The target is a CBS domain-containing protein: MEDVFVARLMSTTLHTVTPDTLVEDAAQLILDNNISSVIVVDEDNRLEGILTTTDFVDIVAKSQPKAQTTVERYMTTDVITAGAQDSILSVAESMTEHGFHHMPVVDEEEGVIGMIATSDLAAYLSQTGQLARS

The starting binder is a nanobody, numbered sequentially along its chain: EVQLLESGGGEVQPGGSLRLSCAASGSTIRGKFMSWYRQAPGKQREWVSTIVTESYIEYAESVKGRFTISRDNAKNTLYLQMSSLRAEDTAVYYCARDENWPGPDDGDADYWGQGTLVTVKP

Predicted structure:
């Protein structure tokens, strides 16, 4: 795999919520945008966590239908992140080692700036490094 | 809706300098790939430079060391400082905004400005 920076493969199309967002509103955002996760950020765009479609299995199993509960109660807070200048090789190793498929990309000054997923890596490999030649 | 408006083009002598601006409206440039492209008469549009954060900036080889891209998130404005200008830099310069890395070969951005002309004359 050629050495390419995360920024070249990441998406900046982000779907974010706040920790006090109701899980039903987060679910609607996931459905409306046909996505599998939302990033949880504070008012300064700092990463608080991630909530995935798999987490909703847990929510349904443990929550009453009329109970109002928030994203912060079910979100994953121990999130492994990438920087824009990290290599995609290190990202691939981290995803393999920890068994996850999405990594938020964070910047020290600007907070969450992107997302990189295993599908982004697969697309790069199928193009045989065309992005790296640019 | 996103709108991009370039300004700052003009005529300059070889070795001279110009600063281009791209005022954005309708959405923030913060956290987006902001790029400059250029198109000389009779040639394909070519990528010049891209910024996504202050810590990630890329330049085309032909302009490295001579051009500097920057932005002001508070003013929602992208800049290109051009120095040591040469005749081959004559082109219409376009501001572009992308959700993803644009890649030099694609030249296919989500949003484009109308362009500003830079002419380097003897």
């Amino acid at each position: 795999m050629e050495d390419v920076f995360v920024a070249r493969l990441m998406s900046t199309t982000l779907h974010t919520v706040t920790p006090d967002t109701l899980v039903e509103d987060a679910a609607q955002l996931i459905l409306d945008n046909n996505i599998s996760s939302v990033i949880v950020v504070d008012e300064d765009n700092r990463l608080e966590g991630i909530l995935t479609t798999t987490d909703f299995v847990d929510i349904v199993a443990k929550s009453q239908p009329k109970a109002q509960t928030t994203v912060e109660r079910y979100m994953t807070t121990d999130v492994i992140t990438a920087g824009a200048q990290d290599s995609i090789l290190s990202v691939a190793e981290s995803m393999t080692e920890h068994g996850f498929h999405h990594m938020p990309v964070v910047d020290e000054e600007e907070g969450v700036i992107g997302m990189i997923a295993t599908s982004d890596l697969a697309a790069y490999l199928s193009q045989t490094g065309q992005l790296a030649r640019s | 809706e996103v709108q991009l408006l370039e300004s700052g083009g003009g005529e300059v002598q070889p070795g001279g300098s110009l600063r281009l601006s791209c005022a954005a409206s309708g959405s923030t440039i913060r956290g987006k790939f902001m790029s400059w492209y250029r198109q000389a008469p009779g040639k394909q549009r070519e990528w010049v430079s891209t910024i996504v954060t202050e810590s990630y900036i890329e330049y085309a080889e032909s302009v490295k060391g001579r051009f500097t891209i920057s932005r002001d998130n508070a003013k929602n404005t992208l800049y290109l400082q051009m120095s040591s200008l040469r005749a081959e830099d004559t082109a219409v310069y376009y501001c572009a905004r992308d959700e993803n890395w644009p890649g030099p070969d694609d030249g296919d951005a989500d949003y484009w400005g109308q362009g500003t002309l830079v002419t380097v004359k003897p």

All structures and binding effects here are computed, and none has been tested in the laboratory.

## Design 1: F33W

F33W enlarges a ring in the binder's CDR1, where Phe33 rests against target Met10 and Thr12. The design is predicted to bind far worse, so the starting sequence remains the baseline. No reliable complex emerges, perhaps because tryptophan's double ring needs more room than this site offers.

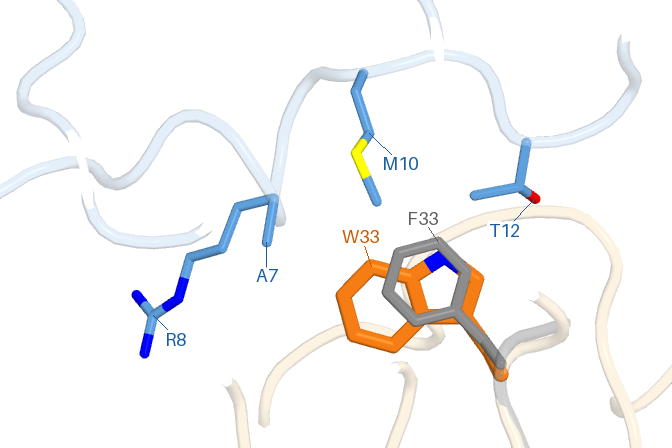
F33W near target Ala7, Arg8, Met10 and Thr12, with the old side chain gray, the new one orange and target residues blue. Only one of the repeated predictions is pictured each time, with dashes for its possible hydrogen bonds; the text goes by what most predictions agree on, which may be fewer bonds.

## Design 2: W101Y/P104V

Both swaps fall in CDR3, where Trp101 lies against target Arg8 and Pro104 has no consistent partner. The pair comes out behind in the prediction and is dropped. Tyr101 still meets Arg8, and binder Phe33 even gains contact with target Ala7, so the contacts do not explain the loss.

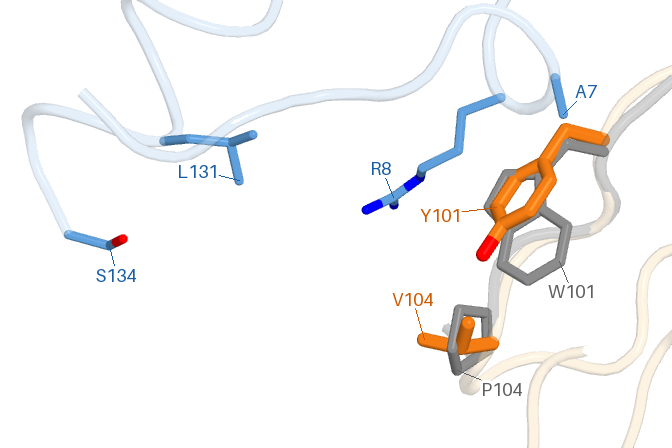
W101Y/P104V with target Ala7, Arg8, Leu131 and Ser134.

## Design 3: E58R/W101A/P104G

Two of these swaps alter partners of target Arg8: Glu58 in CDR2 forms a salt bridge with it, and Trp101 leans against it. The third replaces binder Pro104. The modelled interaction gets much weaker, and the baseline stays. The binder cannot be placed with confidence. Facing arginine with another arginine while removing its neighboring ring is a plausible cause, though the swaps cannot be judged separately.

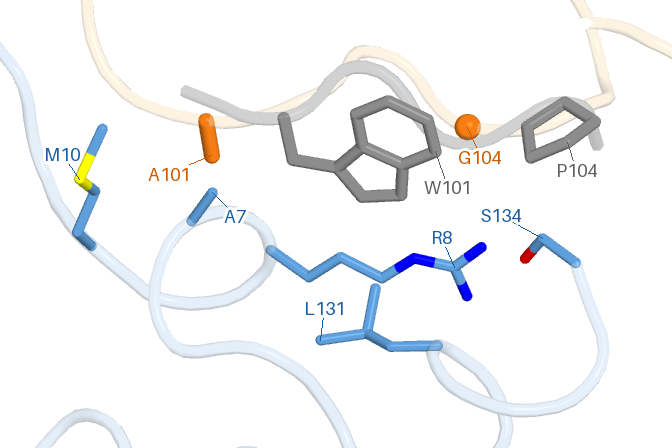
W101A/P104G laid onto the baseline pose, with target Ala7, Arg8, Met10, Leu131 and Ser134.

## Design 4: N100R

Asn100 in CDR3 hydrogen-bonds to the backbone of target Met10, and N100R makes it longer and positively charged. This design is predicted to bind better and becomes the baseline. Arg100 bonds to the backbone of target Leu9, lies along Ser11 and forms a salt bridge with Asp120. Its reach and charge probably outweigh the loss of the Met10 bond and of a bond from binder Glu99 to target Thr12.

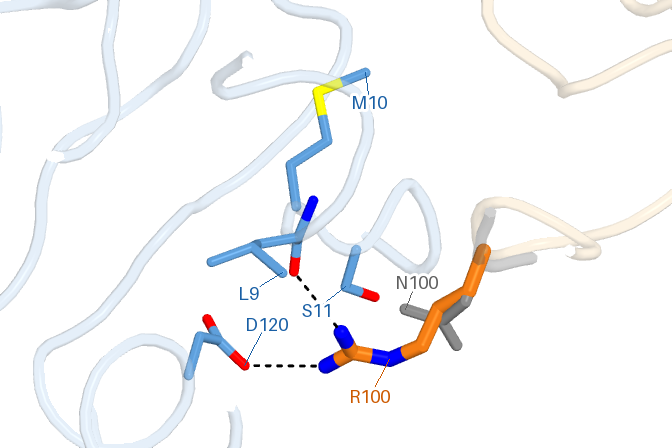
N100R with target Leu9, Met10, Ser11 and Asp120.

## Design 5: E58A/R100W

Neutral residues replace binder Glu58 and Arg100, the salt-bridge partners of target Arg8 and Asp120 respectively. The result is far inferior by the score, and neither swap is kept. No dependable binding arrangement is found, which may reflect the loss of both charge pairs or a poor fit for the bulky tryptophan.

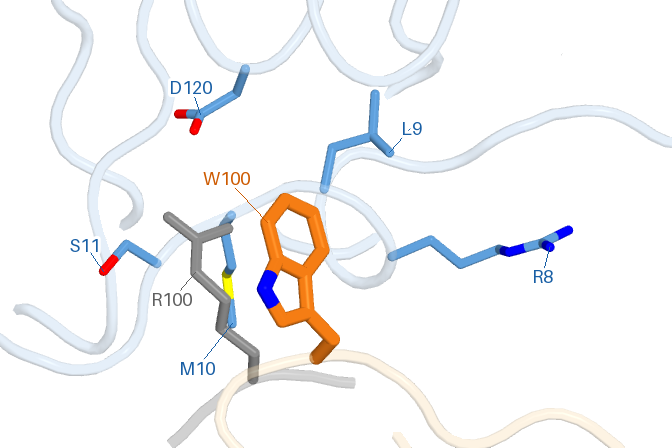
R100W with target Arg8, Leu9, Met10, Ser11 and Asp120.

## Design 6: E99N/W101Y

E99N shortens and neutralizes Glu99 in CDR3, which hydrogen-bonds to target Thr12 through its backbone and to Thr13 through its side chain. W101Y changes the ring beside target Arg8. Predicted binding is worse, leaving the baseline unchanged. The backbone bonds and ring contact survive, and binder Phe33 picks up target Ala7, but the Thr13 bond disappears. Asparagine may be too short to make it, although this pair does not isolate that effect.

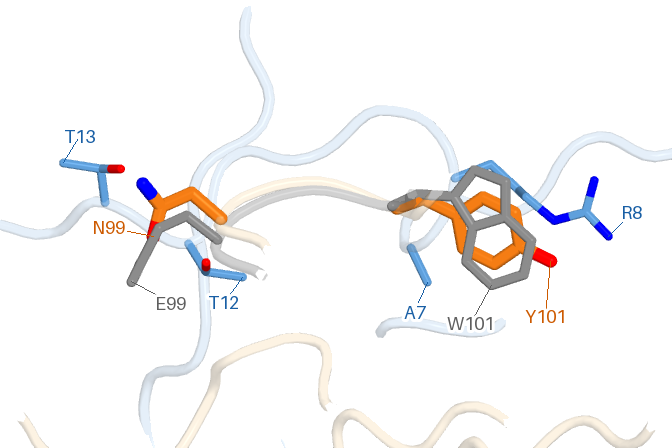
E99N/W101Y with target Ala7, Arg8, Thr12 and Thr13.

## Design 7: D98S/D108G

These swaps remove two negative charges from CDR3. Asp98 only grazes target Thr12, and binder Asp108 makes no lasting contact. The design comes out ahead in the prediction, and both swaps join the baseline. Ser98 and Gly108 engage the target no more than before, so direct contacts offer no explanation. A less acidic loop might suit this acidic target, or it might adopt its bound shape more easily.

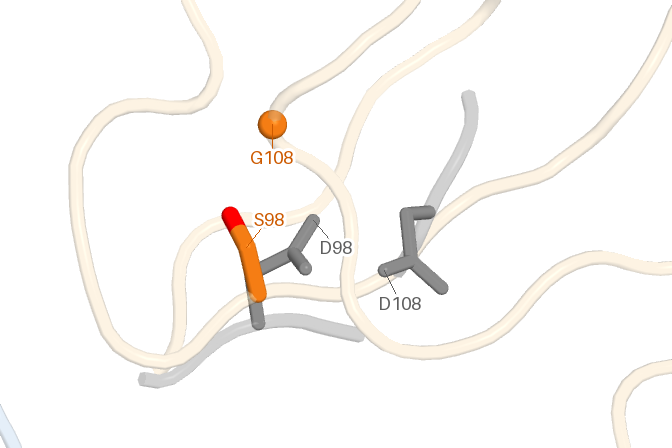
D98S/D108G, with no target residue close enough to draw.

## Design 8: T53V/R100N/W101L

In this baseline, Thr53 in CDR2 hydrogen-bonds to target Asp107 and sits against it and Ile113. Its swap to valine accompanies changes to binder Arg100, which reaches target Leu9, Ser11 and Asp120, and to the ring beside target Arg8. The design falls far behind in the prediction and is set aside. Its placement is uncertain. Reversing the swap of design 4 probably contributes, and leucine may be a poor substitute for a flat ring.

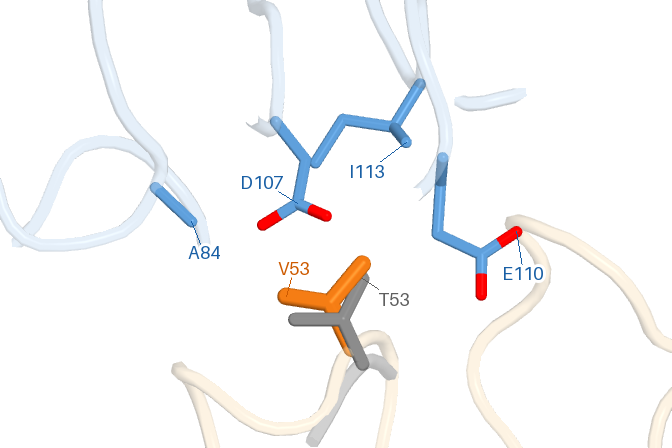
T53V with target Ala84, Asp107, Glu110 and Ile113.

## Design 9: W101K

W101K puts a flexible, positive side chain where the binder's tryptophan meets target Arg8. The modelled interaction becomes far weaker, so tryptophan stays. There is no trustworthy complex to inspect, but chemistry suggests a reason: an aromatic face can attract arginine's charged group, whereas lysine repels it.

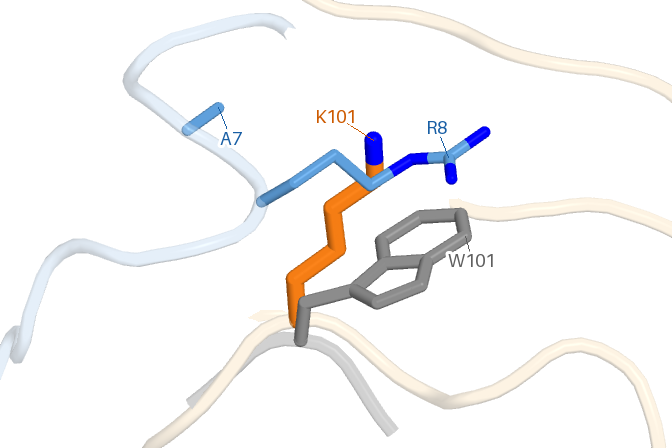
W101K laid onto the baseline pose, with target Ala7 and Arg8.

## Design 10: R30H/R100K

Two binder arginines change: Arg30 in CDR1, salt-bridged to target Glu110, and Arg100, salt-bridged to target Asp120. The pair is inferior by the score and is not retained. His30 touches Glu110 without a salt bridge, while Lys100 keeps target Ser11 and Asp120 but loses the Leu9 backbone bond. Binder Thr53 also loses its bond to target Asp107. Lysine may lack arginine's hydrogen-bonding reach, though either swap could be responsible.

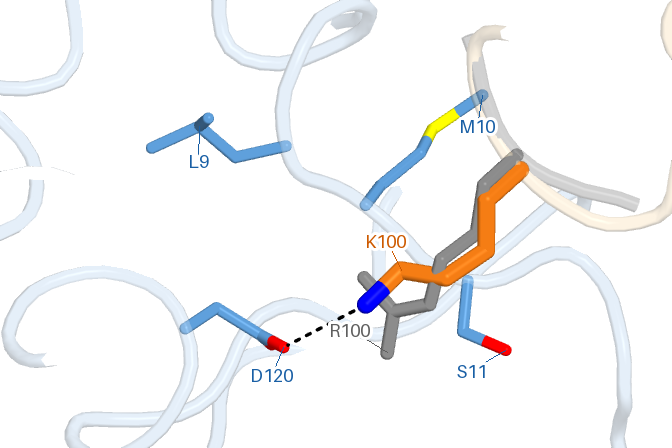
R100K with target Leu9, Met10, Ser11 and Asp120.

## Design 11: T53V/W101Y/D106G

T53V removes the hydroxyl bonded to target Asp107, W101Y shrinks the ring against target Arg8, and D106G removes a CDR3 charge with no regular partner. Together they are predicted to bind better, and all three enter the baseline. Val53 nestles against target Asp107 and Ile113, and Tyr101 stays beside Arg8. Target Glu110 loses its packing with binder Arg30 and its salt bridge with framework Arg71. These contacts alone do not account for the gain.

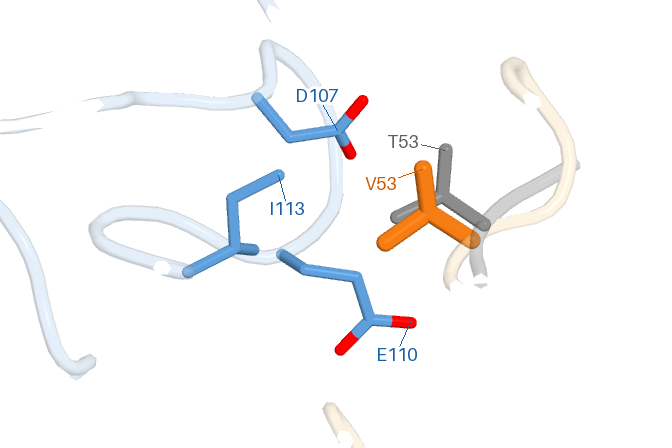
T53V with target Asp107, Glu110 and Ile113.

## Design 12: V53T

V53T restores a hydroxyl where binder Val53 meets target Asp107 and Ile113. The modelled interaction gets weaker, so valine remains. Thr53 regains the Asp107 hydrogen bond and also touches target Glu110, yet more contacts need not be better. A hydroxyl must give up water to enter an interface, and valine's methyl group probably suits the nonpolar Ile113 better.

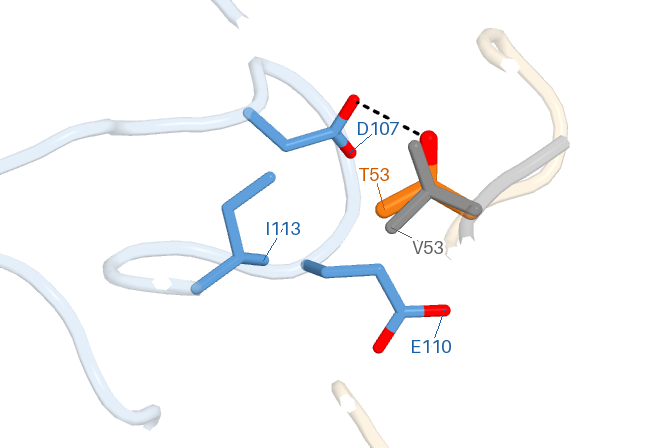
V53T with target Asp107, Glu110 and Ile113.

## Design 13: Y101W

Y101W returns the larger ring to the spot where binder Tyr101 meets target Arg8. The two designs come out about level in the prediction, and tyrosine stays. Trp101 makes the same contact, suggesting that either ring serves. This points toward the accompanying swaps as the trouble in designs 2 and 6, although their baselines differ from this one.

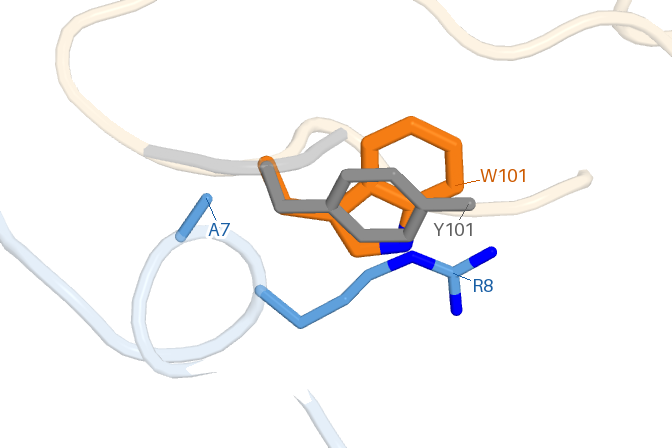
Y101W with target Ala7 and Arg8.

## Design 14: K32Q/V52F

K32Q neutralizes Lys32 in CDR1, which bonds to the backbone of target Thr12. V52F enlarges Val52 in CDR2, which touches target Met10. The design is predicted to bind much worse and is discarded. It settles into no convincing pose. Crowding at Met10 and loss of the lysine's bond are both plausible causes.

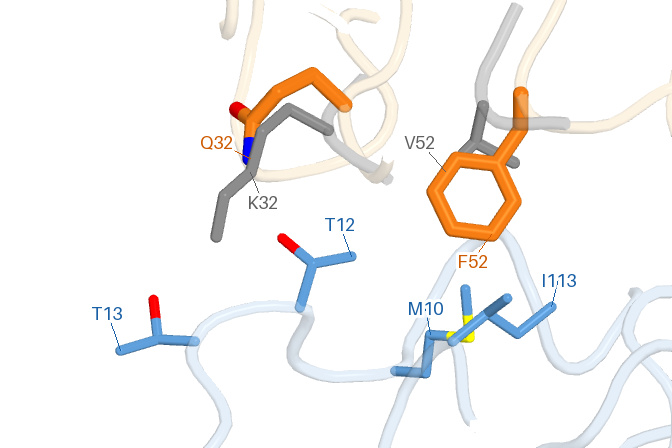
K32Q/V52F with target Met10, Thr12, Thr13 and Ile113.

## Design 15: G31H/F33I/Y56L

Binder Gly31, which just brushes target Thr12 and Ile113, gains a side chain. Two binder rings become branched chains: Phe33, against target Ala7, Met10 and Thr12, and Tyr56 in CDR2, against target Phe5, Ala7, Ala84 and Gln85. By the score this design is far inferior, and the baseline holds.

Of those partners, Ile33 keeps only Thr12, and Leu56 only Ala84 and Gln85. His31 bonds to target Asn45 and touches Glu110. Elsewhere in the binder, Val52 shifts from Met10 to Ala7, Arg100 picks up Met10, and Ser55 loses its bond to target Asp107. The branched chains probably cover the nonpolar surface less fully, though His31 may also disturb the fit.

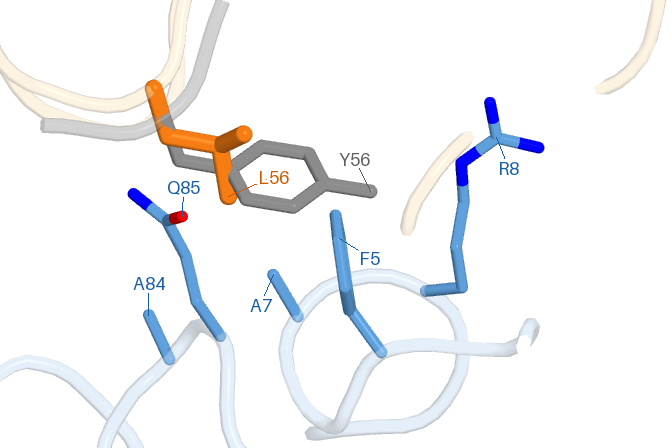
Y56L with target Phe5, Ala7, Arg8, Ala84 and Gln85.

## Design 16: R30T/Y101F

R30T replaces the arginine salt-bridged to target Glu110, and Y101F removes the hydroxyl from the ring beside target Arg8. Predicted binding is essentially unchanged, and the baseline is kept. Thr30 has no stable target partner, but binder Arg71 resumes its salt bridge with Glu110, possibly compensating. Phe101 still meets Arg8, suggesting that the ring matters more than the hydroxyl.

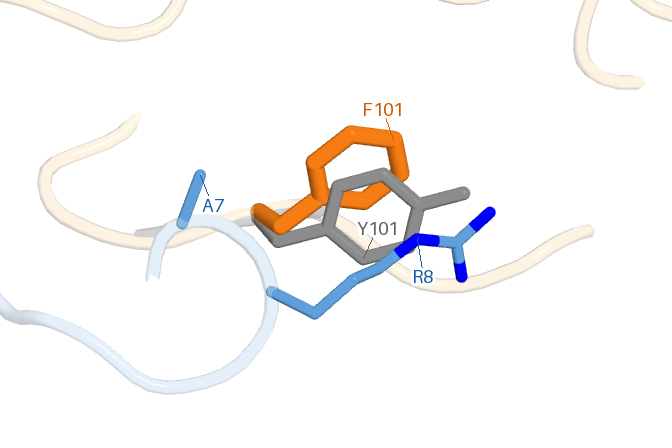
Y101F with target Ala7 and Arg8.

## Design 17: K32E/V53H/R100V

K32E reverses the charge beside the backbone of target Thr12, V53H puts a polar ring by target Asp107 and Ile113, and R100V removes the arginine reaching target Leu9, Ser11 and Asp120. The design comes out far behind in the prediction and is not adopted. Its contacts cannot be read reliably. Each swap could hurt: glutamate cannot donate lysine's hydrogen bond, histidine may crowd its site, and valine cannot form a salt bridge.

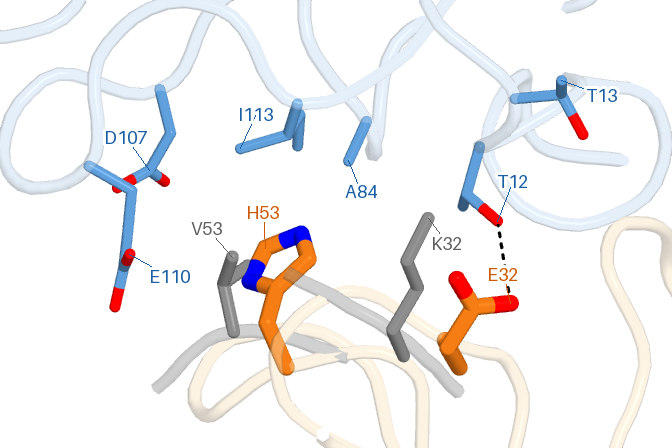
K32E/V53H with target Thr12, Thr13, Ala84, Asp107, Glu110 and Ile113.

## What this target wants

The best design overall is design 11, which carries T53V/D98S/N100R/W101Y/D106G/D108G and is predicted to bind far better than the start: EVQLLESGGGEVQPGGSLRLSCAASGSTIRGKFMSWYRQAPGKQREWVSTIVVESYIEYAESVKGRFTISRDNAKNTLYLQMSSLRAEDTAVYYCARSERYPGPDGGGADYWGQGTLVTVKP

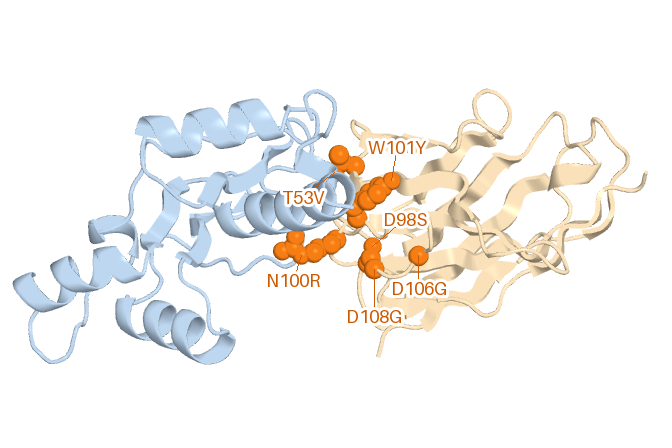
The final complex, with the target pale blue, the binder pale orange and side chains that differ from the start as orange spheres.

The predictions favor a binder that covers the target's stretch from Phe5 to Thr13. Binder Phe33, Val52 and Tyr56 supply the nonpolar surface, while Lys32 and Glu99 provide hydrogen bonds around target Thr12 and Thr13. Target Arg8 is served by glutamate at binder position 58 and an aromatic ring at 101, whether tyrosine, tryptophan or probably phenylalanine. Arginine is favored at 100, where it reaches both the target backbone and Asp120. Valine is preferred to threonine at 53, beside target Ile113, while binder Ser55 bonds to target Gln85 and Asp107.

The predictions also favor the paired removal of the binder's acids at 98 and 108, and Arg30 appears replaceable. They argue most directly against tryptophan at 33 and lysine at 101. With less certainty, because those swaps come in groups, they discourage bulk at 52 or 53, losing the rings at 33 and 56, and giving up the glutamates at 58 and 99.